# A nanobody against the helices of an HPt domain

A phenylalanine, the only aromatic residue in the binding site, sits among leucines and polar side chains on the target, an HPt domain-containing protein from Verrucomicrobiota. All structures and binding effects here were model predictions, and experiments might show otherwise.

Target: MTTQPPTAELADLAEGLGHENVRTLVRTFLRDFPQSLIELASGDRRTQHRQAHSLKSNTRLIGMHELSARLALLEDRLAEEKGGDLTSQEFAAIEAEFAAVAAVLQEFARE

Starting nanobody: DVQLQESGGGSVQAGGSLTLSCTASGLTSGYYVLGWYRQAPGKERELIATISYNGRINYKDSVQGRFIITRDNTGDNTKSTVTLQMNRLKPEDTAVYYCNTLDLGRVTETWGQGTRVTVSS

Folding the sequences together gives this model.
């Protein structure tokens, strides 16, 4: 029944917080991420910057390092006056990276 | 927004005791974990003790039996004081100690400024 934490970061948190708390954290992440993507896609530049920052932090906390790095680059570009806005191509990549890990995270958080 | 006020810390000889305190305010979700981390010189920050919203307590093995985390229940879900009583201190407990909140309902952390604890032999 109990699955292993799927990332080293989640494993470390589980040692300090217990598995139940870490599963709760992952459930919250999975619940909220799709809405955060909607706000990222539909927001003005300031909203996009705030969401990129928040999603960077959330993904880093749970150990999704590739996605967190992508979001960090986006955040940095959005902070620059002349930096380009989020593209549909970048958004699709973010969605795809989330989808790729979502099943593993859902299995871990099932209990 | 969560705000943390830390107090305690200082210098003590090996075998002594210290008590750290942290008041967290602005806890909006009701699903939070309060805890203490420490970072010794040249080492990574490590989680050493936590107490969850439902009262569950966890300790790292290195402090189990010597450190006691407690929470002062005020009846106000937006504010909580957590205390770390550190007994039988050893020189290896020398570190900067950080209060931390992890809001499980929003996937966010808040960190205190850190309190230095020095244990001399």
């Amino acid at each position: 029944m109990t699955t292993q934490p799927p990332t080293a970061e989640l494993a470390d948190l589980a040692e300090g917080l217990g598995h139940e708390n870490v599963r709760t954290l992952v459930r919250t992440f999975l619940r909220d991420f799709p809405q955060s993507l909607i706000e990222l896609a539909s927001g003005d530049r300031r909203t996009q910057h705030r969401q990129a920052h928040s999603l960077k932090s959330n993904t880093r906390l749970i150990g999704m390092h590739e996605l967190s790095a992508r979001l960090a680059l986006l955040e940095d570009r959005l902070a620059e006056e002349k930096g380009g806005d989020l593209t549909s191509q970048e958004f699709a990549a973010i969605e795809a990276e989330f989808a790729a890990v979502a099943a593993v995270l859902q299995e871990f958080a099932r209990e | 927004d969560v705000q943390l006020q830390e107090s305690g810390g200082g210098s003590v000889q090996a075998g002594g005791s210290l008590t750290l305190s942290c008041t967290a305010s602005g806890l909006t979700s009701g699903y939070y974990v309060l805890g203490w981390y420490r970072q010794a010189p040249g080492k990574e920050r490590e989680l050493i003790a936590t107490i969850s919203y439902n009262g569950r307590i966890n300790y790292k093995d290195s402090v189990q039996g010597r450190f006691i985390i407690t929470r002062d229940n005020t009846g106000d879900n937006t504010k909580s004081t957590v205390t770390l009583q550190m007994n039988r201190l050893k020189p290896e407990d020398t570190a900067v100690y950080y209060c931390n909140t992890l809001d499980l309902g929003r996937v966010t952390e808040t960190w205190g400024q850190g309190t230095r604890v020095t244990v001399s032999s």

Numbering runs sequentially along each chain rather than by an antibody scheme. Swaps always refer to the nanobody, and each mutant was made from, and compared with, the best design so far, called the working design.

## CDR3 and CDR2 on the helical face

The first mutant combined p.Gly105Arg and p.Val107Thr in CDR3. Gly105 had made a backbone hydrogen bond to target Arg31, while Val107 lay against target Leu25, Thr28, Phe29 and Asn58, its backbone bonding to that asparagine. The pair was predicted to be strongly deleterious. No reliable pose emerged; crowding at 105 or polarity at 107 could have been responsible.

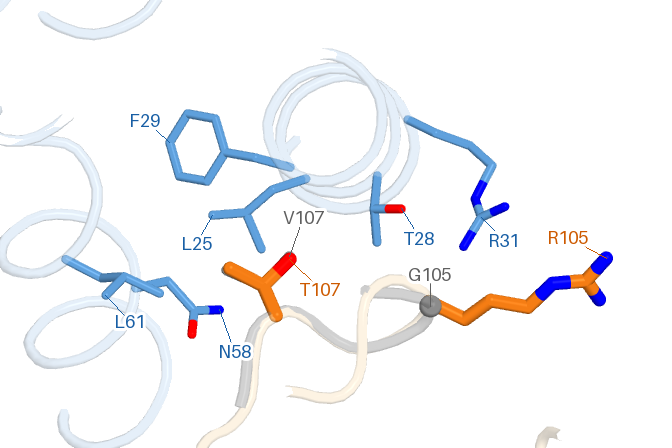
Swaps p.Gly105Arg and p.Val107Thr near target Leu25, Phe29 and Arg31, with old side chains gray, new ones orange and target residues blue. The close-ups each come from a single predicted structure, whose polar contacts are dashed; the text counts only contacts that most of the models share.

In CDR2, p.Thr50Phe came with p.Asn54Asp. Thr50 had touched target Leu17 and hydrogen-bonded to the backbone of target Gly16; Asn54 had no lasting contact. This mutant ranked higher and became the working design. Phe50 kept only the Leu17 contact, Asp54 stayed free, and nanobody Val33 and Asn58 lost their packing. The ring may have covered Leu17 better, but neither swap was isolated.

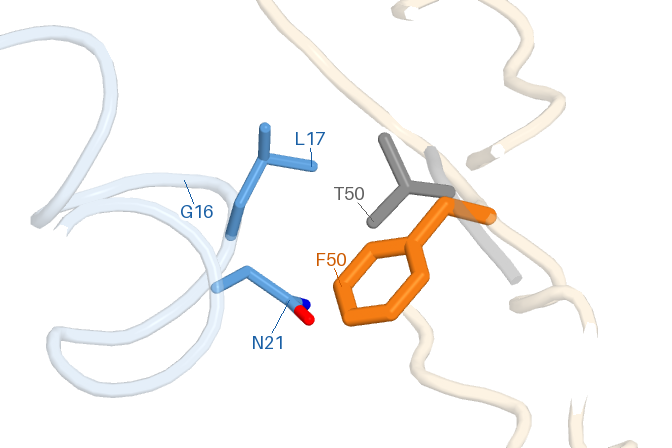
Swap p.Thr50Phe beside target Gly16, Leu17 and Asn21.

Next came p.Arg56Lys and p.Leu102Ile. Arg56 by then had no steady partner, and Leu102 rested on target Leu25. The swaps were predicted to boost binding and were carried forward. Lys56 remained unengaged, while Ile102 reached target Leu13 and Leu61, nanobody Val33 regained target Leu17, and nanobody Leu104 picked up target Asn21. Isoleucine's branching perhaps fitted this hydrophobic patch better.

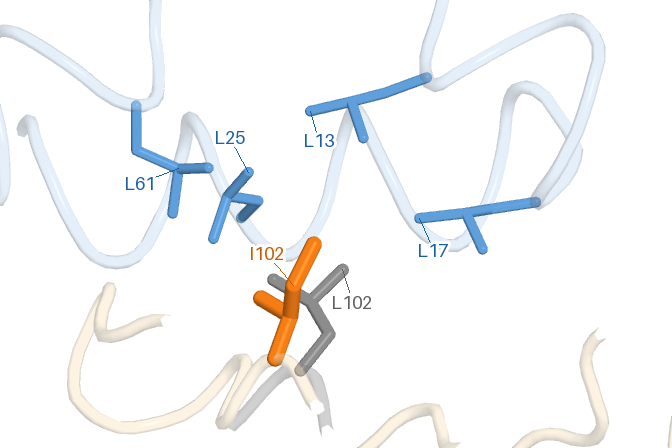
Swap p.Leu102Ile among target Leu13, Leu25 and Leu61.

## The surface around target Thr28 and Leu17

Swaps p.Leu104Tyr and p.Gly105Arg altered neighboring residues. Leu104 had nestled against target Asn21, Thr24 and Leu25, with a backbone hydrogen bond to Thr28; Gly105 now only grazed target Thr28, Arg31 and Asp32. The mutant ranked far lower. It could not be placed reliably, possibly because the enlarged loop no longer fitted against the helix.

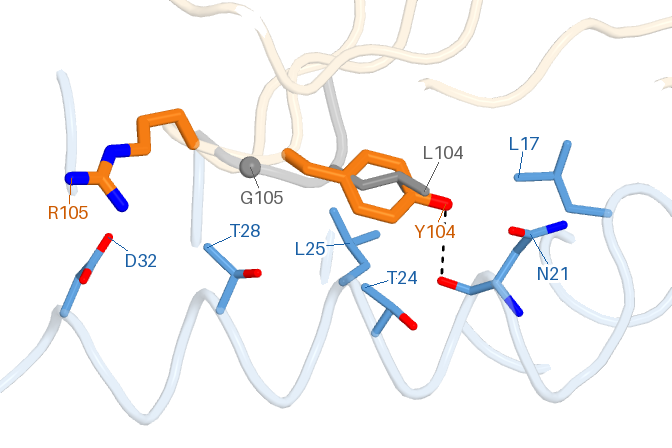
Swaps p.Leu104Tyr and p.Gly105Arg near target Thr24, Leu25 and Thr28.

With p.Phe50Met and p.Leu104Asp, the residues covering target Leu17 and Leu25, respectively, both changed. The predicted effect was very harmful. The nanobody adopted another pose, with Met50 on target Leu25 and Thr28 and Asp104 in a salt bridge with target Arg60. A carboxylate was probably ill suited to the original, partly hydrophobic seat.

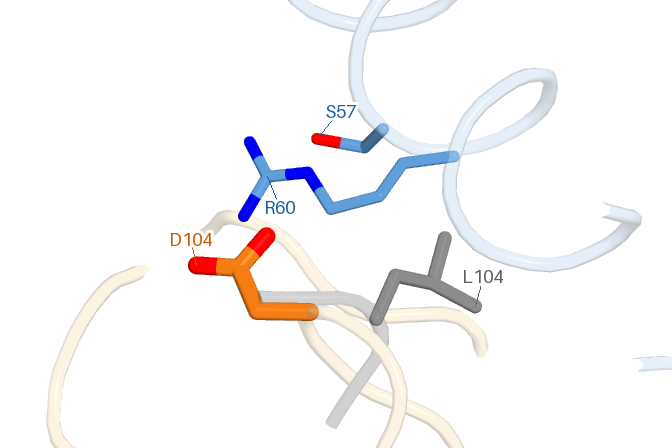
Swap p.Leu104Asp near target Ser57 and Arg60, with the old binder laid onto the new pose.

The reversion p.Phe50Thr was paired with p.Glu109Arg, at positions touching target Leu17 and Leu61, respectively. Together they were predicted to be neutral, and the working design stayed. Thr50 recovered its bond to target Gly16, nanobody Ser52 bonded to target Asn21, and Ile102 traded target Leu13 and Leu61 for Leu17. Arg109 still touched Leu61, suggesting that this contact relied on the side chain's carbon stretch more than its charge.

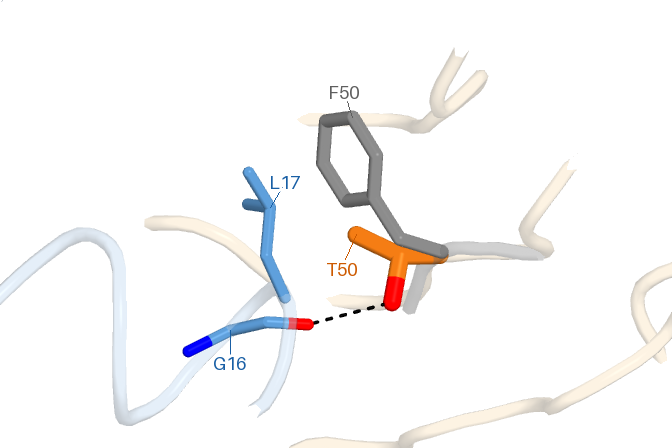
Swap p.Phe50Thr beside target Gly16 and Leu17.

Another mutant carried p.Ile102Leu and p.Gly105Glu, replacing the partner of target Leu13 and Leu61 and the glycine skimming target Arg31. It was predicted to diminish binding sharply. Leu102 returned to target Leu25, and Glu105 brushed Arg31 without forming a salt bridge. Lost packing and lost glycine flexibility may both have mattered.

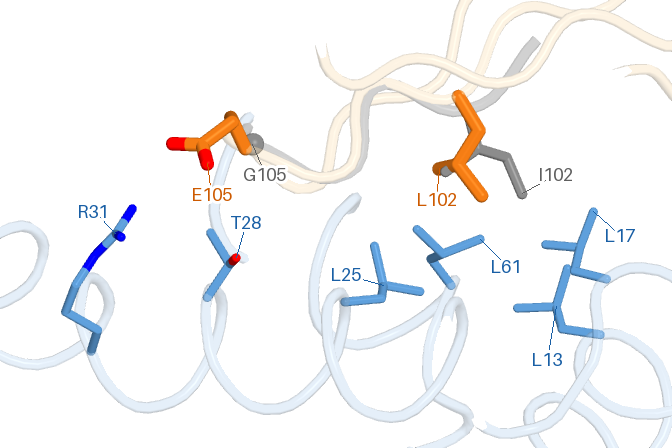
Swaps p.Ile102Leu and p.Gly105Glu near target Leu13, Leu25, Arg31 and Leu61.

Swaps p.Phe50Leu and p.Gly105Arg changed the ring on target Leu17 and the glycine alongside target Thr28. The mutant fell far in the ranking. Its pose was uncertain, as with both earlier Arg105 mutants, which cast suspicion on the arginine.

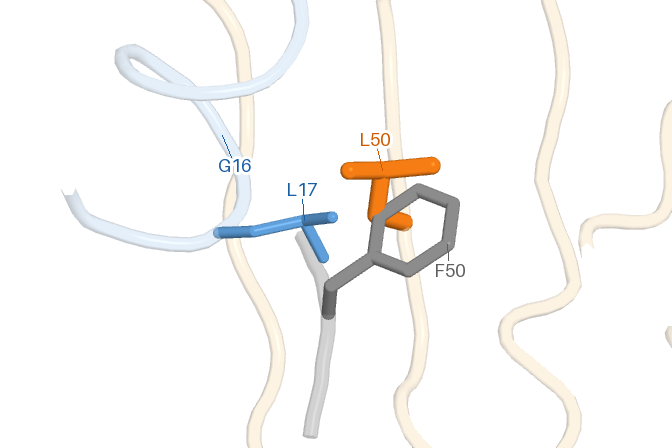
Swap p.Phe50Leu beside target Gly16 and Leu17.

Modest polar side chains entered with p.Leu104Asn and p.Gly105Ser, where leucine had covered target Leu25 and glycine had skirted Arg31. These were predicted to be highly deleterious. No dependable pose was found, hinting that avoiding bulk was not enough at these positions.

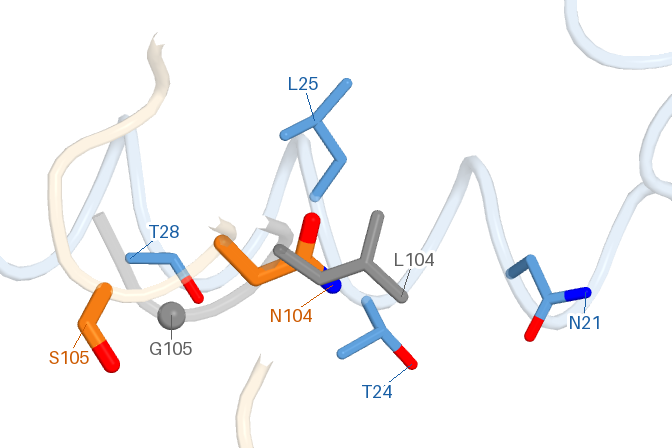
Swaps p.Leu104Asn and p.Gly105Ser near target Asn21, Thr24, Leu25 and Thr28.

## From target Asn21 to Phe29

At the CDR2 edge, p.Tyr53Arg replaced a residue that lightly brushed target Asn21, and p.Lys56Asn one without a partner. The mutant ranked much lower. Neither new residue held a contact, and Ile102 lost target Leu13, too little to explain so large a drop.

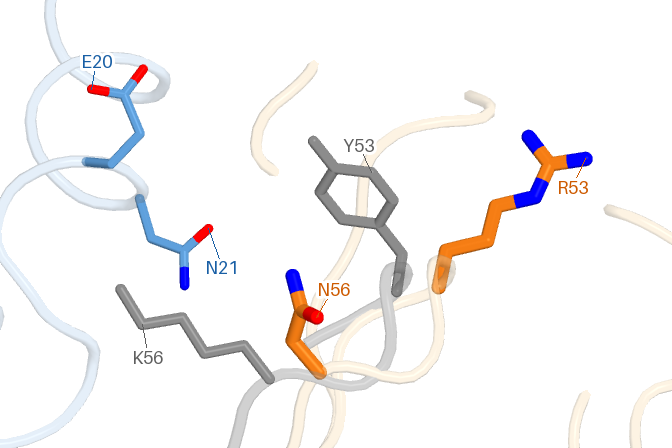
Swaps p.Tyr53Arg and p.Lys56Asn near target Glu20 and Asn21.

Swaps p.Phe50Ile and p.Leu104Ile put isoleucines at the positions facing target Leu17 and Leu25. They were predicted to diminish binding greatly. Both kept their side-chain partners, but the backbone bond from 104 to target Thr28 disappeared, as did Ile102's contact with target Leu13. Branching close to the backbone may have shifted the loop.

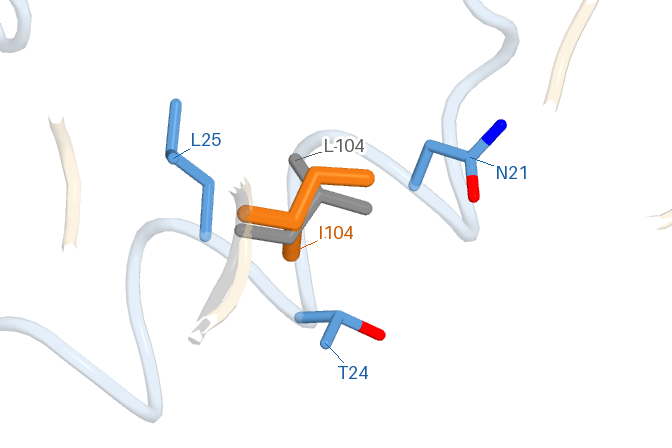
Swap p.Leu104Ile against target Asn21, Thr24 and Leu25.

The pair p.Val107Thr and p.Thr108Val exchanged adjacent residues. Val107 had sat against target Leu25, Thr28, Phe29 and Asn58, while Thr108 grazed target Asn58 and Leu61. The exchange was predicted to be very harmful. Thr107 bonded to the Phe29 backbone but stopped packing against Thr28 and Phe29, and Val108 had no steady contact. Gly105 regained target Arg31, while Ile102 lost Leu13. The new hydrogen bonds apparently did not repay the lost hydrophobic contact.

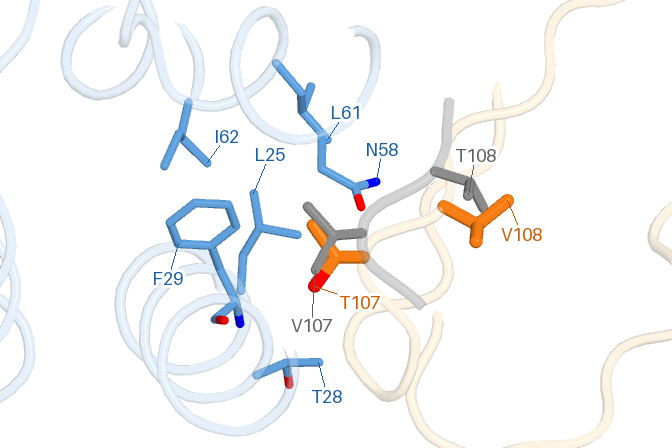
Swaps p.Val107Thr and p.Thr108Val near target Leu25, Phe29, Asn58 and Leu61.

Then p.Phe50Thr returned alongside p.Leu104Phe, again changing the partners of target Leu17 and Leu25. This combination ranked far lower. Thr50 touched Leu17 and bonded to target Gly16; Phe104 kept leucine's packing partners but not the bond to target Thr28, and Ile102 lost target Leu13. Since Thr50 had appeared in a neutral mutant, Phe104 was the likelier cause.

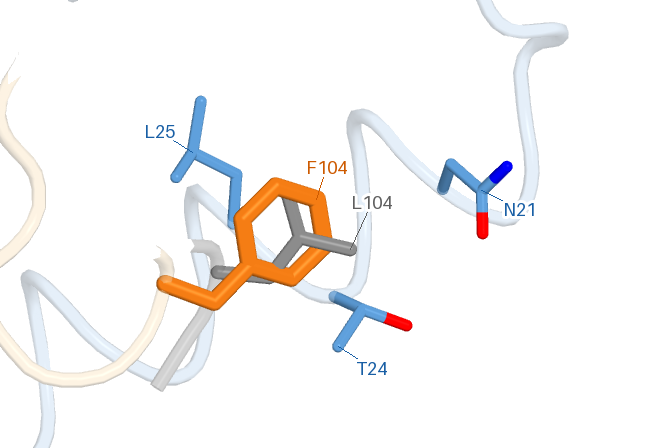
Swap p.Leu104Phe against target Asn21, Thr24 and Leu25.

## The flanks of the site

Swaps p.Lys56Glu and p.Glu109Tyr changed an unengaged lysine and the glutamate lying on target Leu61. They were predicted to be severely deleterious. With no trustworthy pose, the charge reversal and the added ring could not be told apart.

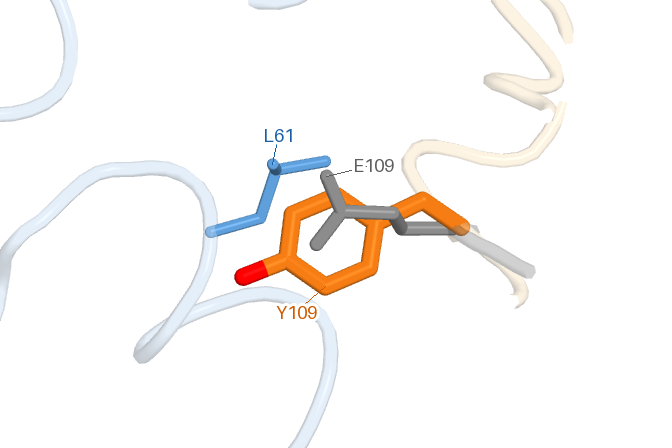
Swap p.Glu109Tyr beside target Leu61.

In CDR1, p.Val33Arg replaced a valine touching target Leu17 and Asn21, while p.Thr108Ser trimmed a residue skimming target Asn58 and Leu61. Predicted binding diminished steeply. The complex had no well-defined arrangement, plausibly because a long, charged side chain fitted poorly against Leu17.

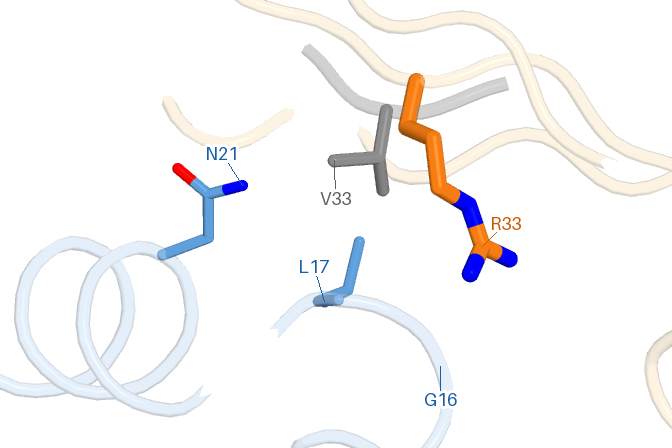
Swap p.Val33Arg near target Gly16, Leu17 and Asn21.

The neighbors changed by p.Gly105Tyr and p.Arg106Lys had both grazed target Thr28, with Gly105 also near target Arg31 and Asp32 and Arg106 near target Asn58. The mutant ranked lower, though less drastically than other Gly105 mutants. Contacts there remained faint, and Ile102 lost target Leu13. Because tyrosine fared better than serine, size alone seemed unlikely to govern position 105.

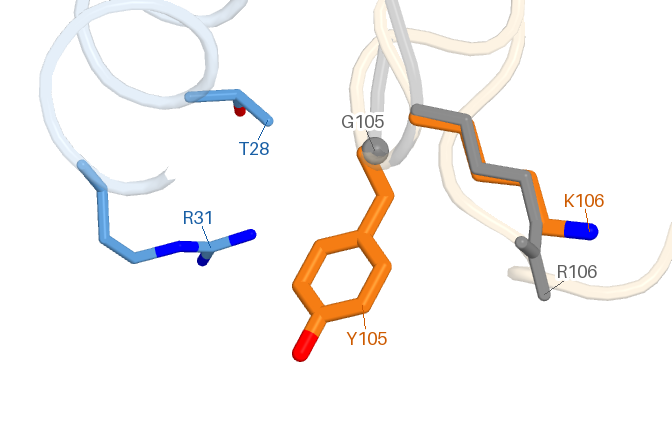
Swaps p.Gly105Tyr and p.Arg106Lys near target Thr28 and Arg31.

Swaps p.Tyr59Met and p.Thr108Leu involved a tyrosine with no stable contact and the threonine brushing target Asn58 and Leu61. They were predicted to be beneficial and entered the working design. Neither new side chain held onto the target. Gly105 regained its bond to target Arg31, while Ile102 lost target Leu13 and Val107 its bond to target Asn58. These contacts did not clearly explain the gain.

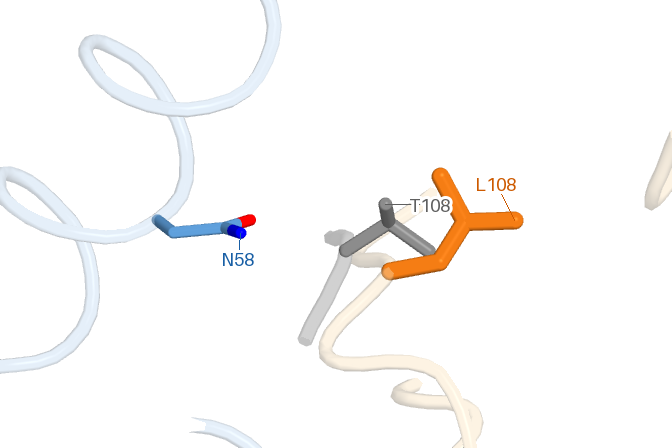
Swap p.Thr108Leu near target Asn58.

Swaps p.Ile102Arg and p.Gly105Ala then replaced the isoleucine on target Leu61 and the glycine bonded to target Arg31. The mutant ranked far lower. It lacked a credible pose, perhaps from placing charge among leucines, restricting the loop backbone, or both.

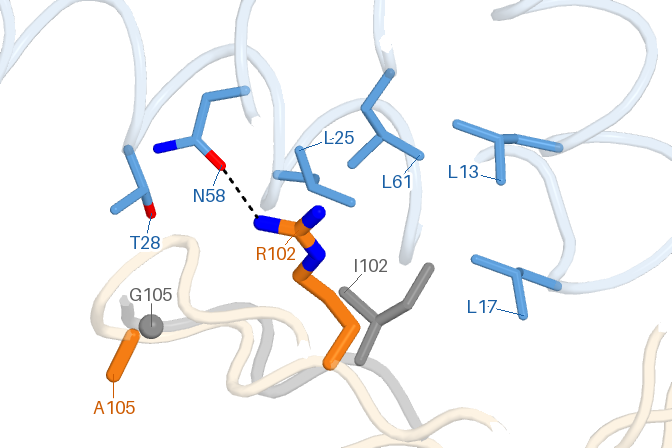
Swaps p.Ile102Arg and p.Gly105Ala near target Leu13, Leu25, Thr28 and Leu61.

## The whole interface

The best design carried p.Thr50Phe, p.Asn54Asp, p.Arg56Lys, p.Tyr59Met, p.Leu102Ile and p.Thr108Leu. It ranked far higher than the start, with moderate confidence in its predicted interface.

Final nanobody: DVQLQESGGGSVQAGGSLTLSCTASGLTSGYYVLGWYRQAPGKERELIAFISYDGKINMKDSVQGRFIITRDNTGDNTKSTVTLQMNRLKPEDTAVYYCNTIDLGRVLETWGQGTRVTVSS

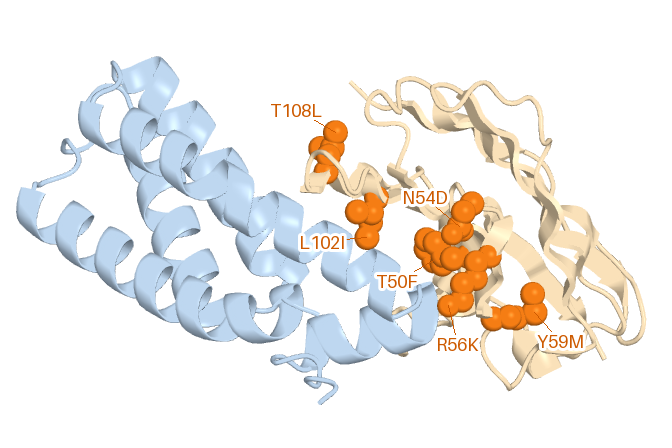
The final complex, with the target pale blue, the binder pale orange and side chains that differ from the start as orange spheres.

The predictions favored covering the target's leucines with well-fitting, mostly hydrophobic side chains, although paired swaps left individual credit uncertain. Nanobody Val33, Leu47, Phe50 and Asn58 surrounded target Leu17, with threonine a possible alternative at 50. In CDR3, the preferred residues were isoleucine at 102 against target Leu61, leucine at 104 against target Leu25, and valine at 107 against target Phe29, while either glutamate or arginine at 109 could reach Leu61. Backbone bonds from Leu104 and Gly105 to target Thr28 and Arg31 completed the interface.

The predictions argued against arginine at 33 or 102, threonine at 107, and replacing Leu104 or Gly105, even with similar residues.